A patch of small nonpolar side chains ringed by charges poses an awkward chemical problem: a binder must fit closely against a surface with little to grip, while also accommodating the long, flexible, polar groups around it. The site on dihydroneopterin aldolase from Acetobacteraceae was of this kind, with helical alanines bordered by arginines and aspartates.

The target sequence was: MSHLPDAARGLRRVFVRRLAVNARLGAYPEEEVAPQRVLIDLDLLAQDDSAPHGVGADDLARVVDYAAMADVARRIALGGHVRLAETLAERIACALLAADARVVSARVTVEKPDIIADVAGVGVTVERLRR

The starting design, a minibinder of 63 residues, was: NRIDIEAIAEQLESGGEDAEAAIEVVELMGKNVRKAYKKEKDPDLKKRFLKALKKYGLEGVVQ

This is the structural model for those sequences.
């Protein structure tokens, strides 16, 4: 298989950075009793059939709606207490793949910026591929 | 958005955390899910999807 850039393969990257949510997340005692600030990054690799052939039509239906993807992530993060950051990240990744069939890879980062003093943040990144 | 109804059906059938993810998509994006269901031409997939929705009381989204 020859190496080809994303556009030649009919692919585009779509992202959401630092989606901030006050979420009930974690297993520490202080996490069990109150929400905390959580930052979510989404990095989606999506099919775009026009990409090998030029700029393509300036049409919203052609592309993955990143606002809708952010809404999916926000709703899941606010959907109740989750103990593991991994669980939250995996739920979001699965949901993003289901939300738009053009998404071939969903990489999700869940970060707790405030839970450890003197650390800028801790978290996990998961990635799921369309089977 | 182009909802992947086969992926949703598989997630709902799996239960657990996969089903939780799928339920949120169906509830949040119900209009898009209904549109995808109506456009689906494979009658077996439509039947499977409807059965999976019924398991969670979500069939009203597409009816």
């Amino acid at each position: 298989m020859s190496h080809l850039p994303d556009a030649a393969r009919g692919l585009r990257r779509v992202f959401v950075r630092r989606l901030a949510v006050n979420a009930r997340l974690g297993a520490y005692p202080e996490e069990e009793v109150a929400p905390q600030r959580v930052l979510i990054d989404l990095d989606l690799l999506a099919q775009d059939d026009s990409a090998p052939h030029g700029v393509g039509a300036d049409d919203l239906a052609r592309v993955v709606d990143y606002a809708a993807m952010a809404d999916v992530a926000r709703r899941i993060a606010l959907g109740g207490h989750v103990r593991l950051a991994e669980t939250l990240a995996e739920r979001i990744a699965c949901a993003l793949l289901a939300a738009d069939a053009r998404v071939v890879s969903a990489r999700v980062t869940v970060e707790k910026p405030d839970i450890i003093a003197d650390v800028a943040g801790v978290g996990v990144t998961v990635e799921r591929l369309r089977r | 958005n182009r909802i992947d109804i086969e992926a949703i059906a598989e997630q709902l059938e799996s239960g657990g955390e996969d089903a939780e993810a799928a339920i949120e998509v169906v509830e949040l994006m119900g209009k898009n899910v209904r549109k995808a269901y109506k456009k689906e031409k494979d009658p077996d997939l439509k039947k499977r999807f409807l059965k999976a929705l019924k398991k969670y009381g979500l069939e009203g989204v597409v009816q």

All structures were modeled, and each verdict on binding was a prediction drawn from the computed interface, with nothing measured.

At the outset, the binder's N-terminal loop formed backbone hydrogen bonds with target A98 and A101. Its first helix lay against target C94 and A98, while its second covered target A95 and A99 and reached across to V72, R75 and I76. Each trial made one or more replacements in the parent sequence, meaning the best design up to that point, and was judged against it.

Trial 1, A7L in the binder's first helix, was predicted to stabilize the complex greatly. Alanine had touched only target A98, whereas leucine reached L97 as well, probably burying more nonpolar surface. Elsewhere, binder I8 met target A98, and binder E24 gained packing and a salt bridge with target R75. A7L was carried forward.

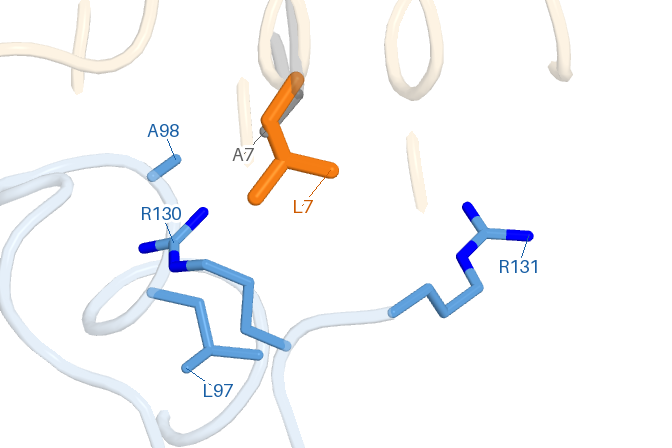
A7L near target L97, A98, R130 and R131, with the old side chain in gray, the new one in orange and target residues in blue. These views use one predicted model apiece and draw its polar contacts as dashes; the text counts only contacts that most of the models share.

Trial 2 combined N1I and R2Y in the N-terminal loop and scored far below the parent sequence. N1 had hydrogen-bonded to the backbone of target D65 and rested on D100; isoleucine lay against target A68 instead. Tyrosine kept the backbone pairing with target A101 and bonded to the backbone of target A61, but gave up R2's salt bridge to target D49 and backbone hydrogen bond to D100. This trial alone could not divide the blame.

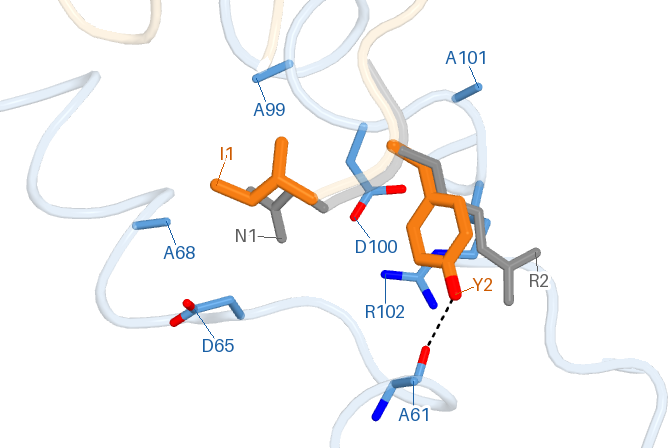
N1I and R2Y with target A61, D65, A68, D100, A101 and R102.

Trial 3 paired R2N with E20K and was predicted to improve binding. Asparagine preserved the backbone pairing with target A101 and removed a positive charge beside target R102, at the cost of the bridge to target D49. In the second helix, K20 still lay against target R91, but a salt bridge became a meeting of like charges. Relief of repulsion near R102 may have outweighed these costs, although neither replacement was tested alone. Both entered the parent sequence.

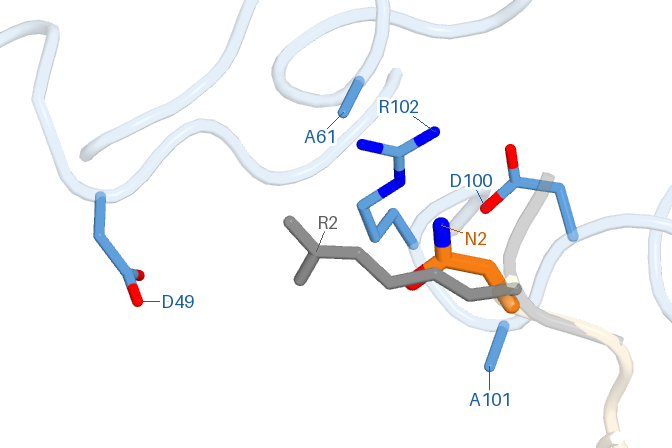
R2N among target D49, A61, D100, A101 and R102.

In trial 4, E17W in the second helix was predicted to impair binding. Glutamate had touched target T87 and formed a salt bridge with R91. Tryptophan spread over target V82, T87 and R91, while binder A21 lost contact with target A95. The broader coverage apparently did not repay the loss of the charge pair.

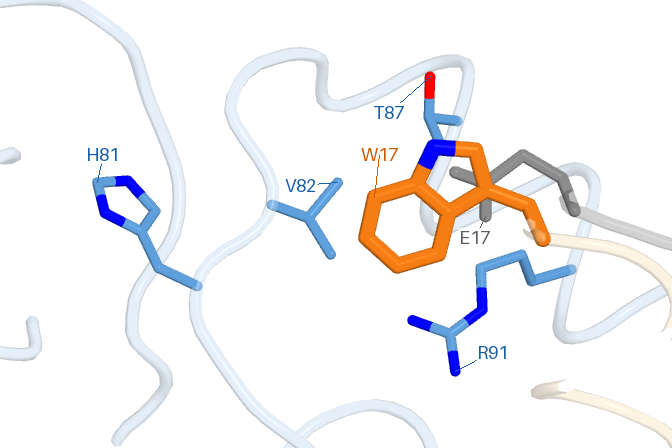
E17W beside target H81, V82, T87 and R91.

Trial 5, the loop replacement D4L, was predicted to be severely damaging. Aspartate had nestled against target A98 and A101, with a backbone hydrogen bond to A98 and a salt bridge to target R130. With leucine, the binder could not be placed reliably on the target, so there were no new contacts to interpret. A branched, nonpolar side chain may have suited this loop poorly.

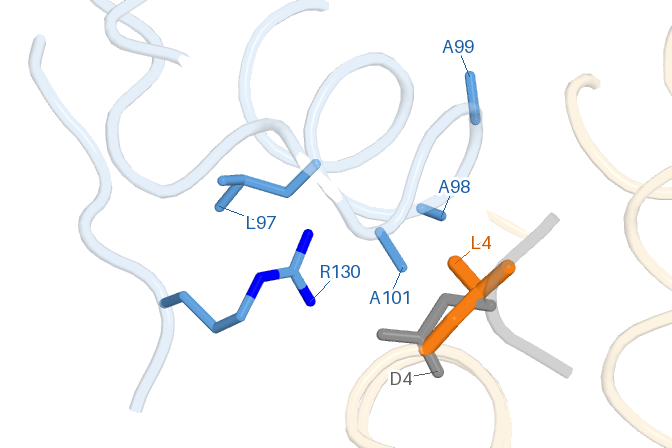
D4L with target L97, A98, A99, A101 and R130.

Trial 6 introduced A21L and E24Q into the second helix and was predicted to destabilize the complex strongly. A21 had sat against target R91 and A95; leucine exchanged A95 for I76. Q24 lost the salt bridge to target R75 and only grazed that region. The whole binder shifted, and its Q11 lost a hydrogen bond to target C94. Crowding by leucine was a plausible cause, though its effect was not isolated.

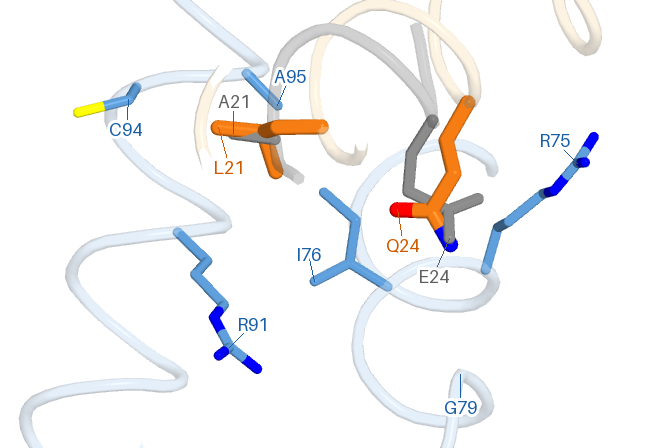
A21L and E24Q facing target R75, I76, G79, R91, C94 and A95.

Trial 7, D4T, scored far below the parent sequence. Threonine retained the backbone hydrogen bond to target A98 and added one to the backbone of A101, but lacked aspartate's packing on both residues and its bridge to target R130. Because threonine branches right beside the main chain, its shape may have prevented the loop from seating closely.

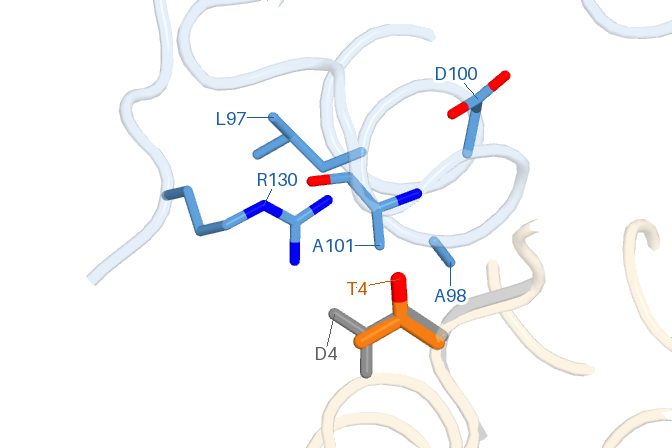
D4T near target L97, A98, D100, A101 and R130.

In trial 8, A21E together with E27W was predicted to impair binding severely. E21 touched target R91 and C94 but left A95, and it formed no salt bridge despite the neighboring arginine. W27 only brushed target R75, with which glutamate had paired. Binder E17 and K20 also lost their packing on target T87 and R91, respectively. A larger, charged group in alanine's place may have disturbed the helix's fit, but the two effects were entangled.

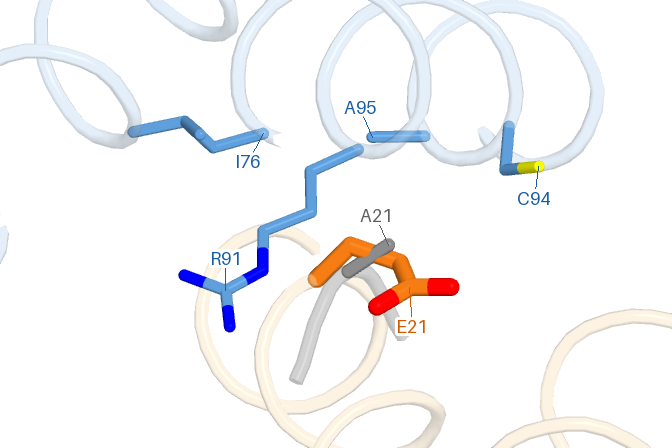
A21E with target I76, R91, C94 and A95.

Trial 9, the reversion L7A, was predicted to destabilize the complex. Alanine kept its contact with target A98 but no longer reached L97. This mirrored trial 1 in a different background, strengthening the inference that leucine's extra nonpolar reach mattered. L7 stayed.

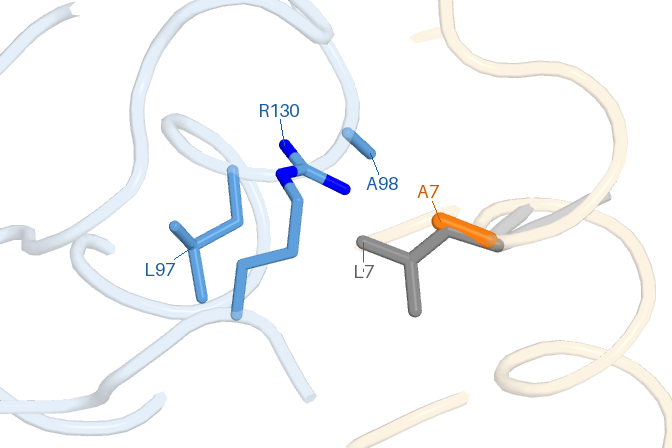
L7A beside target L97, A98 and R130.

Trial 10 joined N2D with Q11I and was predicted to be damaging. D2 formed a salt bridge with target R102 but also brought its negative charge close to target D100. In the first helix, isoleucine leaned on target C94 without being able to supply glutamine's hydrogen bond to that residue's backbone. Binder E17 and K20 again lost packing. Either the repulsion or the missing hydrogen bond could have contributed.

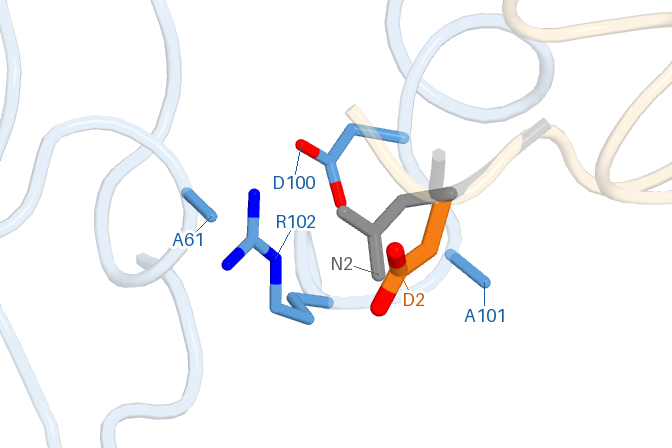
N2D among target A61, D100, A101 and R102.

Trial 11, L28M in the second helix, was predicted to be tolerated, with no clear gain. Methionine covered target D71, V72 and R75 just as leucine had, and binder A21 picked up a contact with target C94. This patch seemed to accept either nonpolar side chain, their sizes being similar. The parent sequence kept leucine.

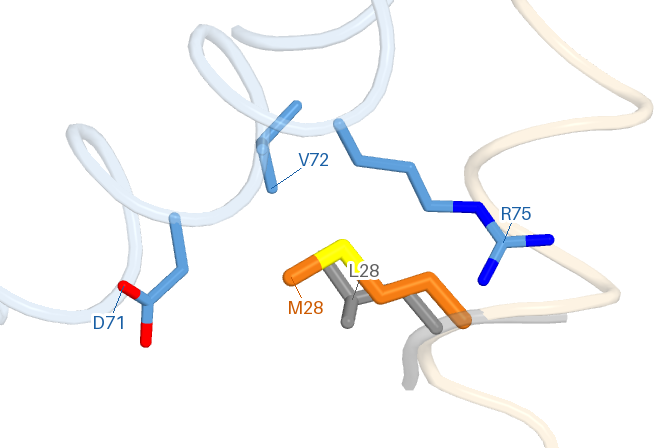
L28M against target D71, V72 and R75.

In trial 12, Q11W was predicted to destabilize the complex greatly. Tryptophan lay on target C94 and L97, but the hydrogen bond to the C94 backbone disappeared. Binder I8 and V25 gained contact with target A98 as binder L7 lost it, and binder E17 and K20 lost packing on target T87 and R91. Taken with trial 10, this suggested that nonpolar bulk was a poor substitute for glutamine's well-placed amide.

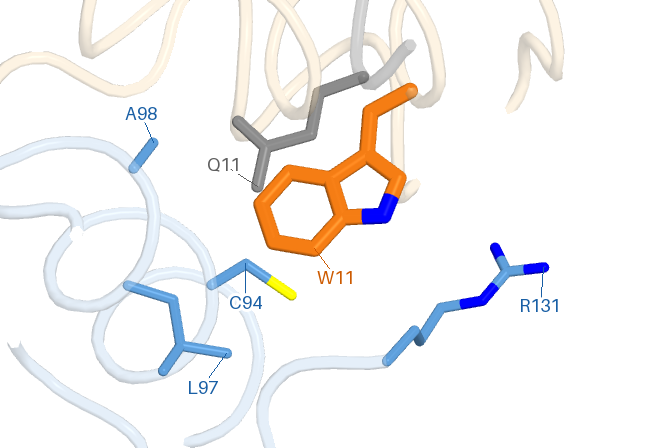
Q11W near target C94, L97, A98 and R131.

Trial 13, E27L, scored about level with the parent sequence and was not kept. The salt bridge to target R75 gave way to a glancing touch. That charge pair was probably worth little, as is common where water competes for both partners. In hindsight, its loss alone was unlikely to explain trial 8.

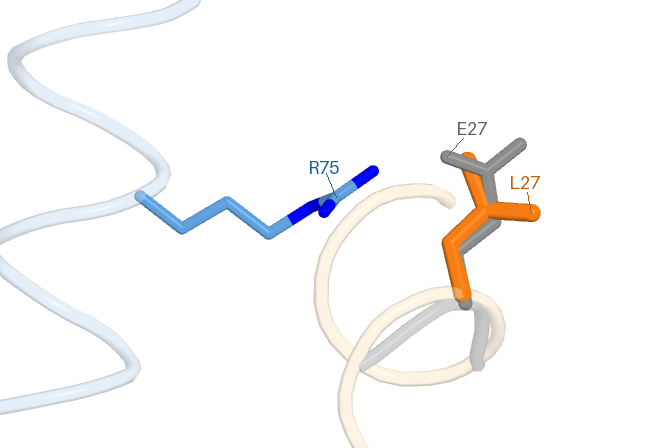
E27L beside target R75.

Trial 14, N2Y, was predicted to leave binding essentially unchanged, so asparagine remained. Both residues rested on target D100 and R102 and made the same backbone pairing with A101, an interaction that needs no particular side chain. Tolerance of tyrosine pointed toward N1I as the liability in trial 2, although the parent sequence had changed in between.

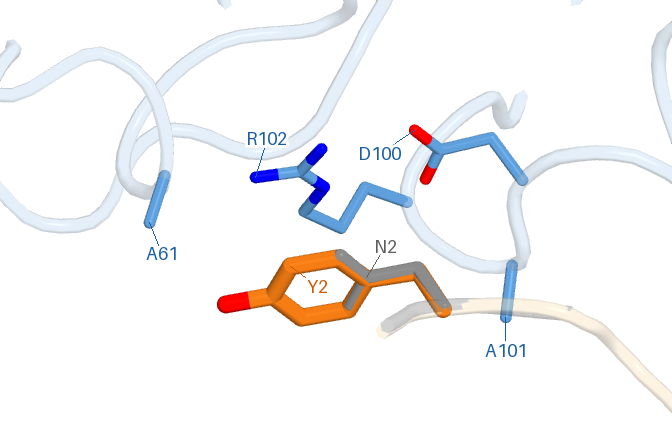
N2Y with target A61, D100, A101 and R102.

In trial 15, D4N was predicted to be neutral and was not adopted. Asparagine preserved the backbone hydrogen bond to target A98 and the packing on A98 and A101. The salt bridge to target R130 vanished, as did that between binder E10 and target R131, while binder I8 and A21 gained packing. Since asparagine is nearly aspartate's shape, a compact polar side chain seemed to matter more here than negative charge.

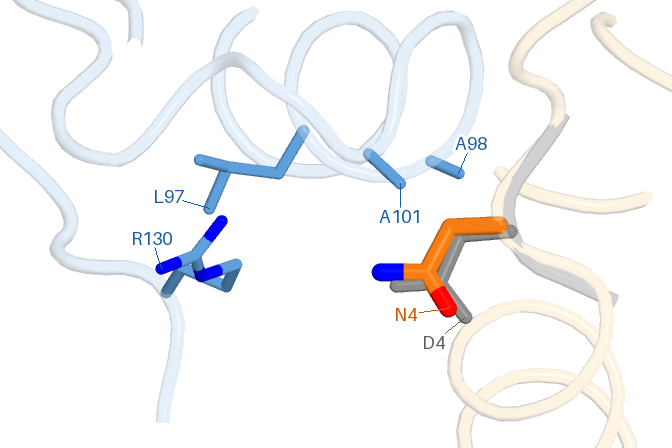
D4N near target L97, A98, A101 and R130.

Trial 16 combined N2D with D4R and scored far below the parent sequence. D2 kept its backbone pairing with target A101 but lifted away from D100 and R102. R4 held on to target A98 and A101 while losing the bridge to R130, much as asparagine had, so that loss was an insufficient explanation. Arginine's length and positive charge may have suited this arginine-rich edge badly, but N2D could also have contributed.

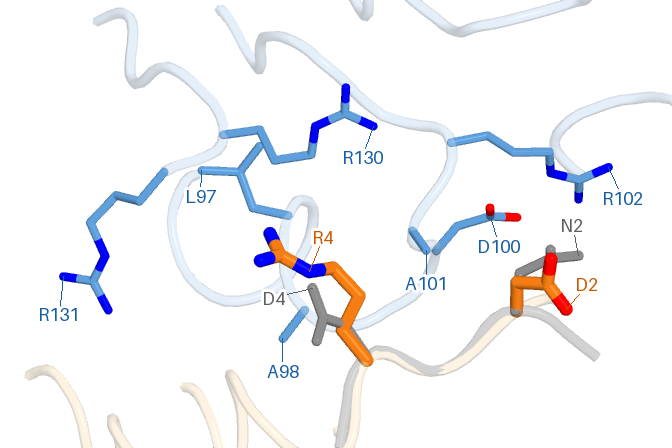
N2D and D4R among target A98, D100, A101, R102, R130 and R131.

Trial 17, E24A in the second helix, was predicted to be advantageous. Glutamate had lain against target R75 and I76 and formed a salt bridge with R75; alanine kept only the I76 contact. The contacts alone did not explain the gain. Possibly, stripping water from a carboxylate beside nonpolar I76 had cost more than the salt bridge returned. E24A joined the parent sequence.

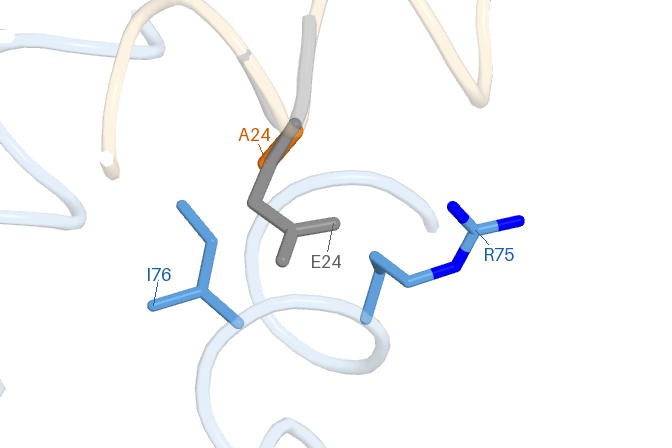
E24A facing target R75 and I76.

In trial 18, I8F in the first helix was predicted to impair binding sharply. Isoleucine had only skimmed target A98, whereas phenylalanine pressed against it. The added contact offered no obvious reason for the decline, though the rigid ring may have crowded the interface or disturbed the binder's own packing.

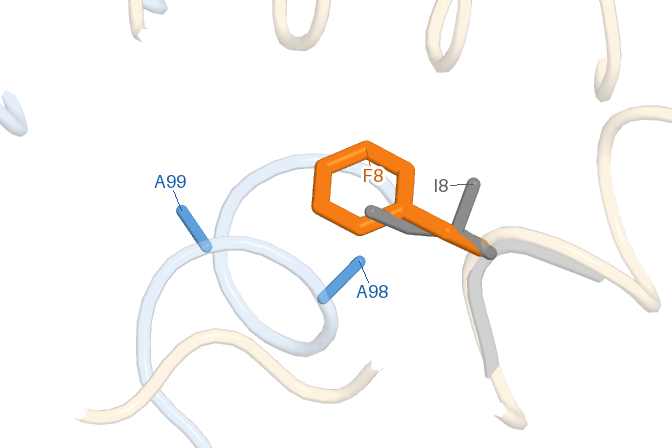
I8F beside target A98 and A99.

Trial 19 coupled D4R with L7M and was predicted to be highly damaging. Methionine reached target L97 and A98 as leucine had. Arginine again retained the contacts with target A98 and A101 but not the bridge to R130. Its presence here and in trial 16 cast suspicion on D4R, although it was never tested alone.

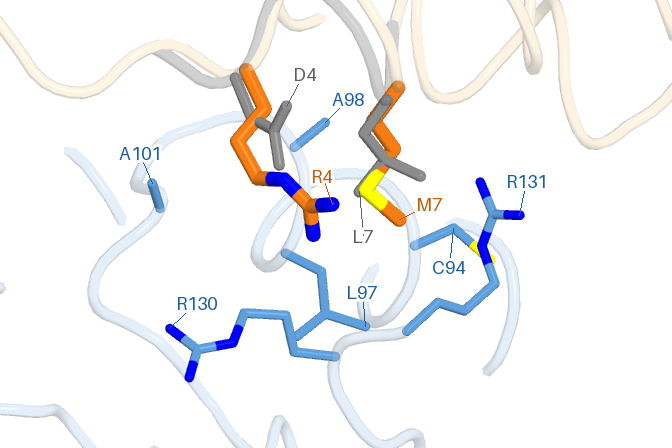
D4R and L7M with target C94, L97, A98, A101, R130 and R131.

The best design overall came from trial 17 and carried R2N, A7L, E20K and E24A. It scored far above the starting design, and its interface was modeled with confidence.

Its sequence was: NNIDIELIAEQLESGGEDAKAAIAVVELMGKNVRKAYKKEKDPDLKKRFLKALKKYGLEGVVQ

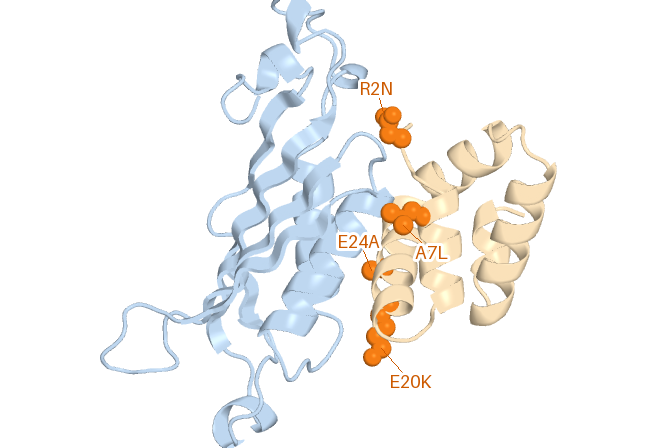
The whole final complex, with the target in pale blue, the binder in pale orange and side chains that differ from the start as orange spheres.

The predictions favored a binder that covered the target's alanine-rich helix with closely sized nonpolar side chains. Leucine at binder position 7, spanning target L97 and A98, gave the clearest gain, and alanine was preferred to glutamate at position 24, beside target I76. A small residue at 21 and leucine or methionine at 28 suited the neighboring surface, which binder I3, V25 and M29 also covered without ever being varied. The favored polar residues were aspartate or asparagine at 4, glutamine at 11 for the target C94 backbone, and glutamate at 17 for target R91. Position 2, paired through its backbone, accepted asparagine or tyrosine, and position 27 did not need its salt bridge.

The predictions disfavored leucine or threonine at binder position 4 and the large aromatic rings tried at 8, 11 and 17. Less certainly, because they came in pairs with other replacements, arginine at 4, isoleucine at 1 and larger residues at 21 also looked worth avoiding. On this target, side-chain fit was a better guide to predicted binding than the addition of contacts or salt bridges.